# Mutations in an antibody Fv directed at a pentapeptide repeat protein

The target was a pentapeptide repeat-containing protein from an unclassified Microcoleus, possibly a single domain of it. The site lay in loops, where charged and polar residues surrounded a phenylalanine.

Target sequence: MSTLTLASTDLSGSVLIGARISNSNFRKANLTNTNLDGADLRFSDLRDANLSNANLRNANMDGASLDRASMAGTTMSDGRKNQ

Starting Fv: VH: DVQLQESGPSLVKPSQTLSLTCSVTGDSNSIKVWSWIRKFPGNRLEYMGYVTHRGYTGYNPSLKSRISITRDTSKNQYYLDLNSVTTEDTATYYCANYGGVYWGQGTLVTVSA VL: DIVLTQSPATLSVTPGNSVSLSCRASQSIDDKLHWYQQKSHESPRLLIKYASTLLSGIPSRFSGSGSGTDFTLSINSVETEDFGMYFCQQNLEDVLTFGGGTKLEIK

All structures were predicted, and all binding outcomes were computed from them rather than measured. Binder residues carry the prefix H: (heavy chain) or L: (light chain), and unprefixed residues belong to the target. Numbering runs sequentially along each chain and follows no antibody scheme.

Initially, H:V33, H:Y50, H:Y98 and L:D94 gathered around F43, while H:H53 hydrogen-bonded to D62. Salt bridges joined L:D31 to R27 and R47, L:K32 to D45, and the framework residue L:K49 to D67.

## The light-chain face and neighbouring heavy-chain loops

In step 1, after H:Y56->E, L:Y50->W and L:D94->E, the binder was predicted to bind tighter. In CDR-H2, H:E56 still lay against R42 and added a salt bridge to it, although it also approached the like-charged D62. In CDR-L2, the broader ring of L:W50 retained contact with R47 and exchanged a hydrogen bond to S65 for packing. L:E94, in CDR-L3, kept F43 but left M1. No mutation could be credited alone, and all three were carried forward.

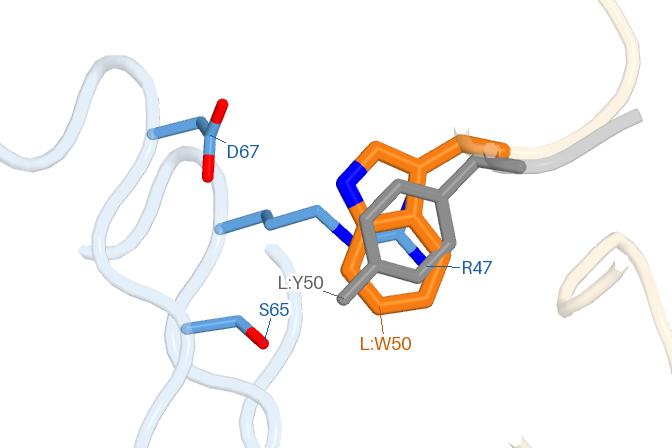
L:Y50->W beside R47, S65 and D67, with the old side chain gray, the new one orange and target residues blue. In every panel, a dashed line is a polar contact in that particular model; the text goes by what most predictions agree on, which may be fewer bonds.

Carrying H:K32->R and L:K32->D, the step 2 binder formed a weaker modelled interaction than the best design so far. The CDR-H1 arginine rested on D62 as lysine had. In CDR-L1, however, the salt bridge to D45 gave way to neighbouring negative charges, the probable cause. Neither mutation was kept.

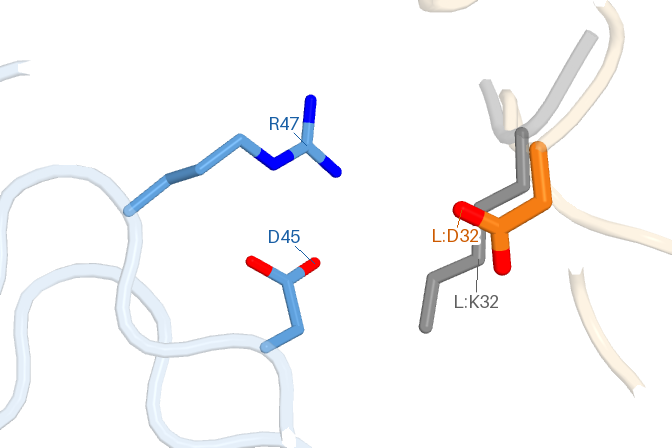
L:K32->D beside D45 and R47.

Step 3 altered the binder by H:T52->H and L:W50->Q, and its predicted grip loosened greatly. H:T52 had touched D62, and L:W50 had covered R47 and S65. The variant could not be placed reliably, so crowding by histidine and loss of the aromatic surface remained only possible explanations. It was discarded.

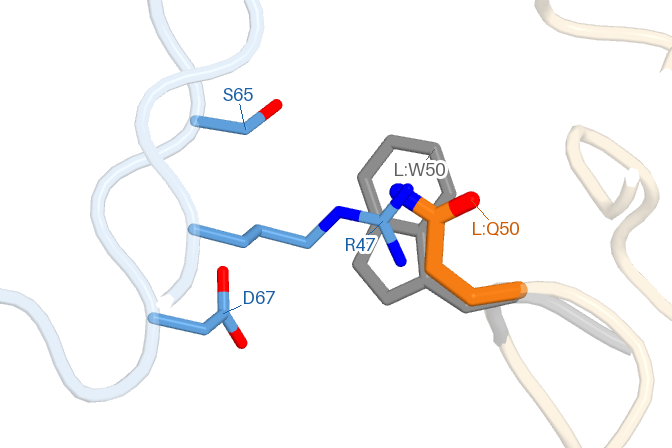
L:W50->Q laid onto the earlier design's pose, with R47, S65 and D67.

Step 4 tried H:Y98->W, L:K49->R and L:E94->R; computed binding held roughly steady. H:W98 in CDR-H3 preserved the aromatic contact with F43, and L:R49 the salt bridge to D67. L:R94 kept F43, reached M1 and hydrogen-bonded to N23, but brought positive charge near R42. Packing of H:E56 on R42 and of L:K32 on D45 disappeared. Gains and losses may have cancelled, and the mutations were not retained.

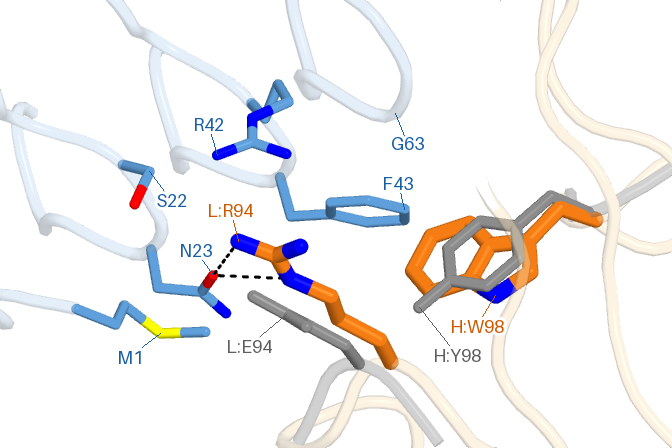
L:E94->R and H:Y98->W, with target residues including M1, N23, R42 and F43.

## CDR-H2 and the surroundings of D62

After H:T52->G and H:H53->S in step 5, tighter binding was predicted. Glycine largely withdrew from D62, while serine kept histidine's hydrogen bonding to that residue and added a backbone hydrogen bond. H:R54 also gained a bond to the backbone of N58. The smaller residues may have let the loop settle more favorably, even though H:K32 lost D62 and H:E56 lost both its packing and its salt bridge with R42. Both mutations were kept.

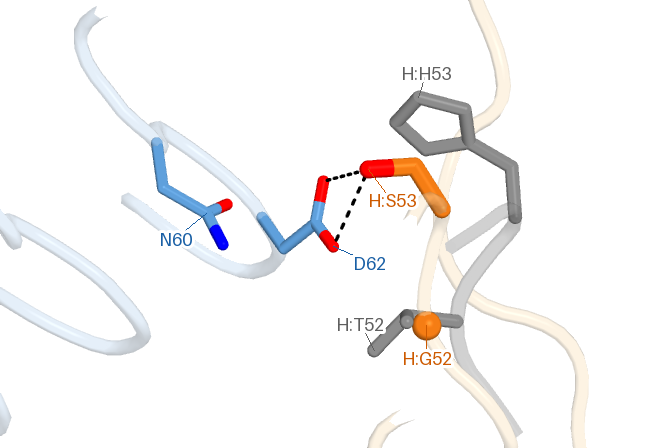
H:H53->S and H:T52->G beside N60 and D62.

With H:Y50->T, H:E56->G and L:K49->R, the modelled interaction in step 6 was far weaker than that of the best design so far. No dependable structure emerged, and the set was dropped. Removal of the H:Y50 ring from F43 was a plausible cause, since H:E56 had already lost R42 and L:R49 had paired with D67 in step 4.

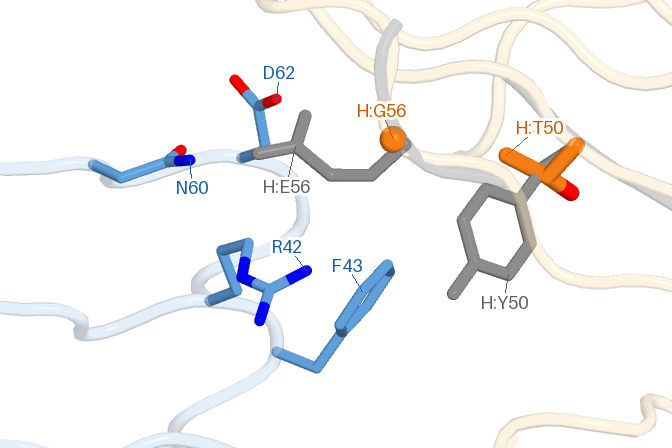
H:E56->G and H:Y50->T superimposed on the earlier pose, with R42, F43, N60 and D62.

Step 7 introduced H:S53->K, L:D31->N and L:W50->Y, and the expected grip slackened sharply. The new contacts were uncertain. Neutral asparagine could not have reproduced the salt bridges to R27 and R47, and lysine may have been too long for the serine's place at D62. Tyrosine merely restored the starting residue over R47. None was adopted.

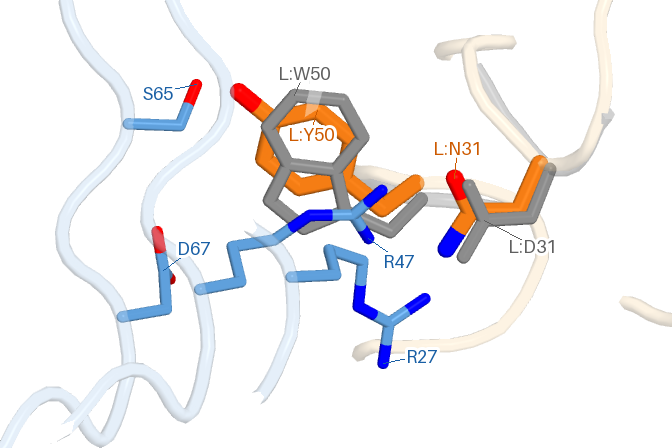
L:W50->Y and L:D31->N overlaid on the earlier pose, with R27, R47, S65 and D67.

Step 8 tested H:R54->G alone; predicted binding dropped. Arginine had bonded to the N58 backbone and lain against N60, whereas glycine only grazed D62. The long side chain appeared to anchor this edge of the site, and it was retained.

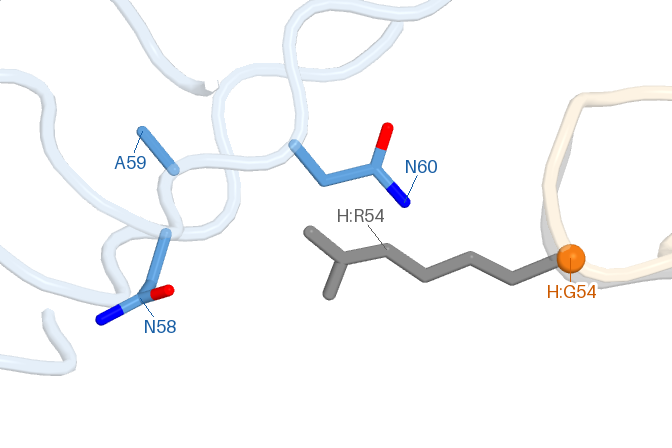
H:R54->G beside N58, A59 and N60.

After H:V33->A and H:S53->Y in step 9, the binder was expected to bind much more loosely. Both replaced residues had contacted D62. Alanine may have removed support there while tyrosine crowded the loop, but the variant's placement was too uncertain to tell. Both mutations were rejected.

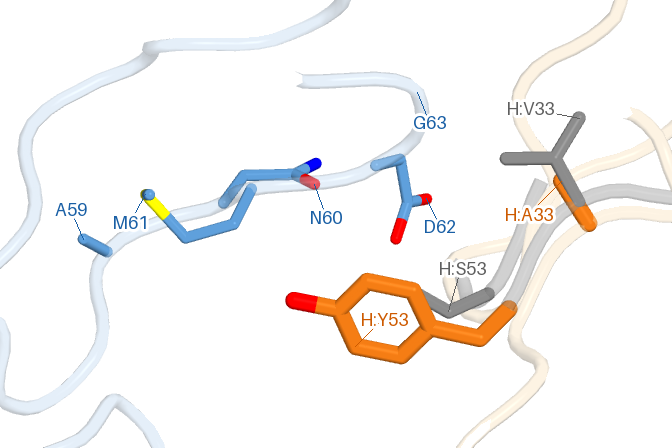
H:S53->Y and H:V33->A laid onto the earlier pose, with target residues A59 through G63.

Carrying H:S53->D, the step 10 binder made a weaker computed interaction than the best design so far. The backbone hydrogen bond to D62 survived, but the serine's additional bond was lost and one carboxylate now faced another. Repulsion probably contributed, and serine stayed.

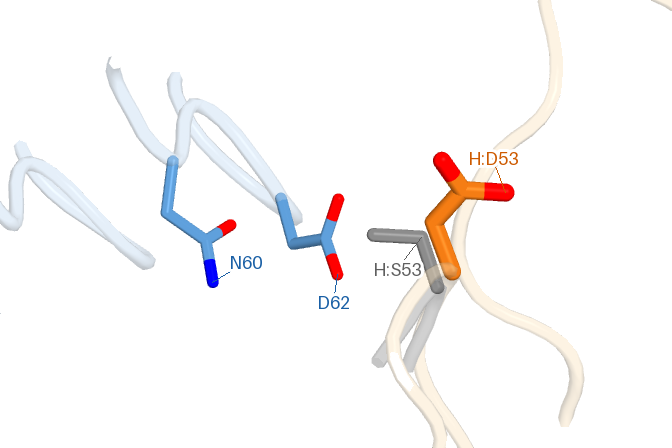
H:S53->D beside N60 and D62.

## The R68 edge and the region around F43

In step 11 the binder was altered by L:T53->D and L:N91->R, which tightened its predicted grip. Neither position had made a lasting target contact. L:D53 in CDR-L2 now formed a salt bridge with R68, while L:R91 in CDR-L3 still had no steady partner. Elsewhere, L:E94 gained a hydrogen bond to N23, and L:K32 lost packing against D45. The new charge pair was the simplest explanation, although it was not isolated. Both mutations were carried forward.

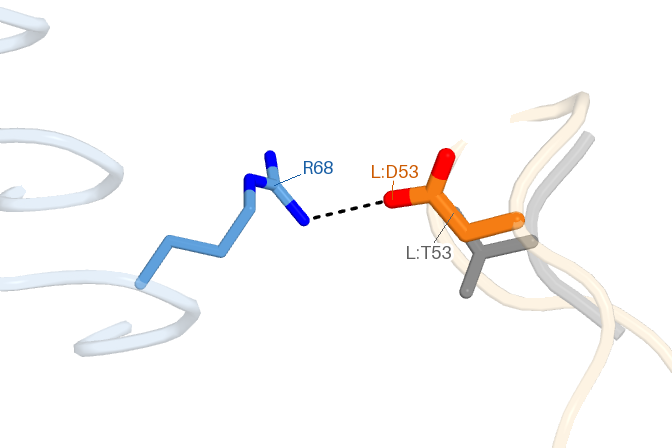
L:T53->D beside R68.

Step 12 tried H:Y50->V; modelled binding fell steeply. Valine scarcely reached F43, against which tyrosine had packed, and L:E94 lost its bond to N23. A new hydrogen bond from H:E56 to N60 and renewed packing of L:K32 on D45 did not compensate. This suggested a need for a large ring against F43, and tyrosine was kept.

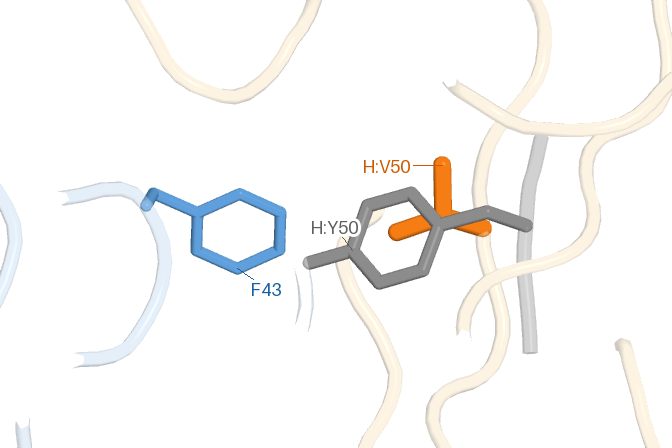
H:Y50->V beside F43.

After H:G99->D in step 13, the binder was predicted to bind more tightly. Neither residue at this CDR-H3 position contacted the target consistently, so the contacts did not explain the gain. The mutation was adopted.

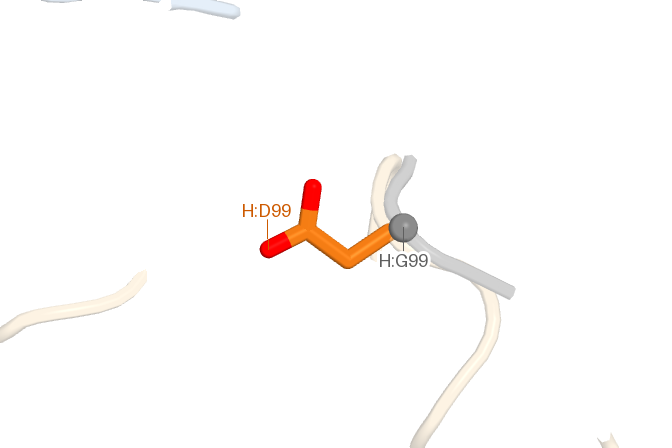
H:G99->D, with no target residue close enough to be drawn.

## The N58 to D62 stretch and the interface rim

Bearing H:R54->H and L:D53->Q, the step 14 binder formed a weaker predicted interaction than the best design so far. Histidine hydrogen-bonded to N60 but gave up the N58 backbone. Glutamine replaced the R68 salt bridge with hydrogen bonds to D67 and R68. These contacts apparently did not make up for the lost reach and charge, and the pair was discarded.

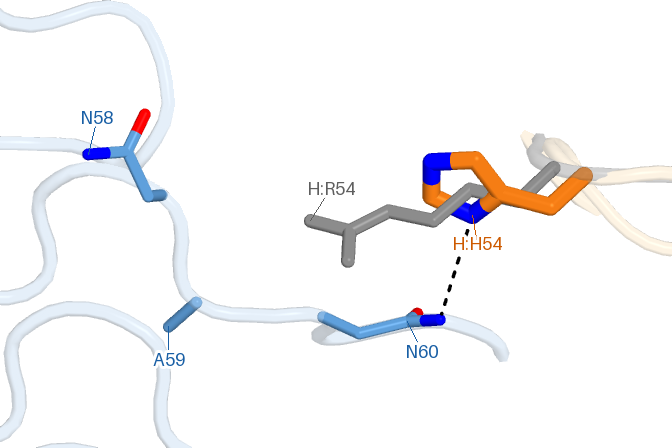
H:R54->H beside N58, A59 and N60.

Step 15 brought H:G52->N, H:R54->A and L:E94->P, and the computed grip loosened greatly. Asparagine gained packing and a hydrogen bond at D62, and H:E56 no longer lay near that acid. However, alanine lost N58 and N60, and proline kept F43 but lost N23. The losses, perhaps with backbone strain from replacing glycine or introducing proline, seemed to dominate. None was kept.

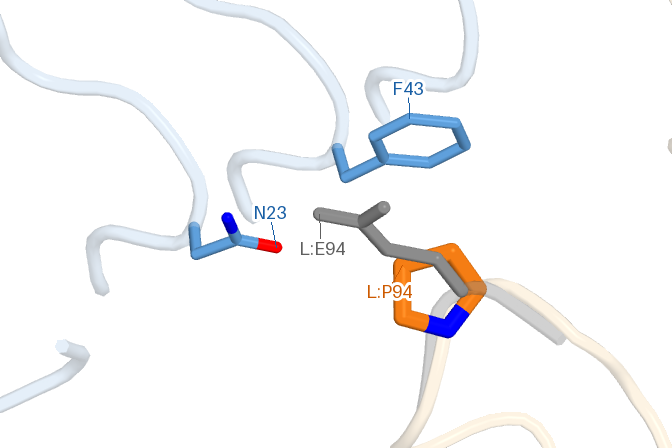
L:E94->P beside N23 and F43.

Step 16 tested H:I31->M; predicted binding stayed about level. This was consistent with the lack of a steady target contact at this CDR-H1 position before or after, and isoleucine remained.

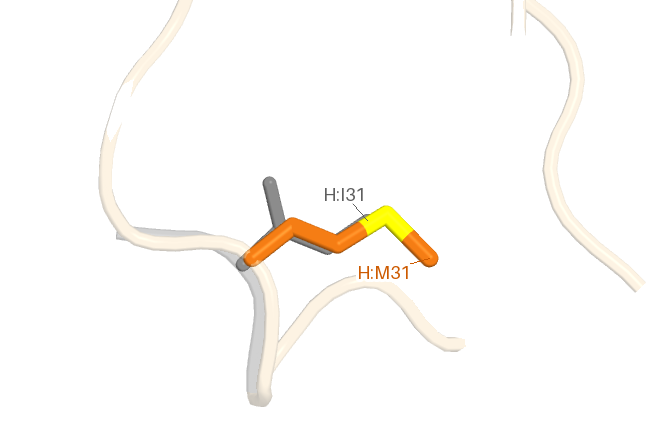
H:I31->M, with no target residue near enough to appear.

After H:S53->N and H:R54->L in step 17, much looser binding was predicted. Asparagine retained only the backbone hydrogen bond to D62. Leucine, whose side chain cannot donate a hydrogen bond, lost N58 and merely brushed N60 and D62. Weakening adjacent anchors together may explain the size of the fall, and both mutations were rejected.

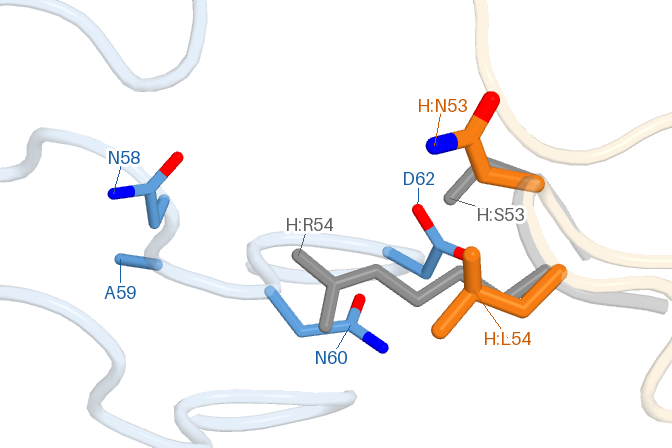
H:R54->L and H:S53->N beside N58, A59, N60 and D62.

## The interface as a whole

The best design overall came from step 13 and was predicted to bind far better than the start, with a confidently modelled interface. It carried H:T52->G, H:H53->S, H:Y56->E, H:G99->D, L:Y50->W, L:T53->D, L:N91->R and L:D94->E.

Final Fv: VH: DVQLQESGPSLVKPSQTLSLTCSVTGDSNSIKVWSWIRKFPGNRLEYMGYVGSRGETGYNPSLKSRISITRDTSKNQYYLDLNSVTTEDTATYYCANYDGVYWGQGTLVTVSA VL: DIVLTQSPATLSVTPGNSVSLSCRASQSIDDKLHWYQQKSHESPRLLIKWASDLLSGIPSRFSGSGSGTDFTLSINSVETEDFGMYFCQQRLEEVLTFGGGTKLEIK

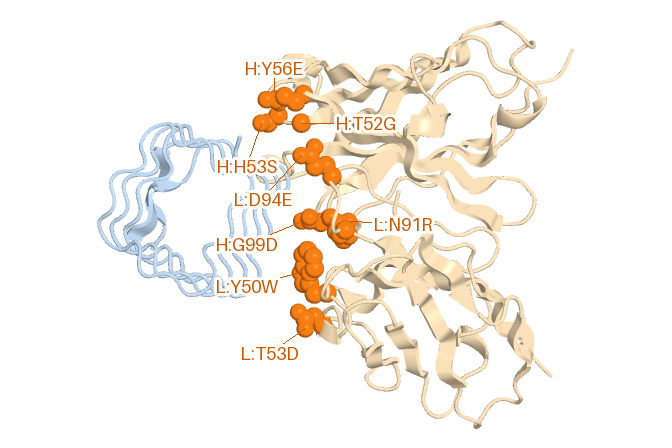
The final complex, with the target pale blue, the binder pale orange and side chains that differ from the start as orange spheres.

The predictions favored aromatic packing against F43, most clearly from H:Y50, with H:Y98 alongside. Near D62 they favored the small pair H:G52 and H:S53, supported by H:V33, and the long hydrogen-bond donor H:R54 reaching N58 and N60. H:D99 was also favored, for no reason evident in the contacts.

On the light chain, the favored design matched the target's charges: L:D31 with R27 and R47, L:D53 with R68, L:K32 with D45, and L:K49 with D67. L:W50 covered R47, S65 and D67, and L:E94 linked N23 and F43. These positions were changed only in combination, so their individual importance was less certain.

The predictions disfavored shrinking H:Y50, replacing H:R54 with shorter side chains, and placing an acid at H:S53. Combinations that enlarged H:S53 or removed light-chain salt bridges also fared worse, even where new hydrogen bonds appeared.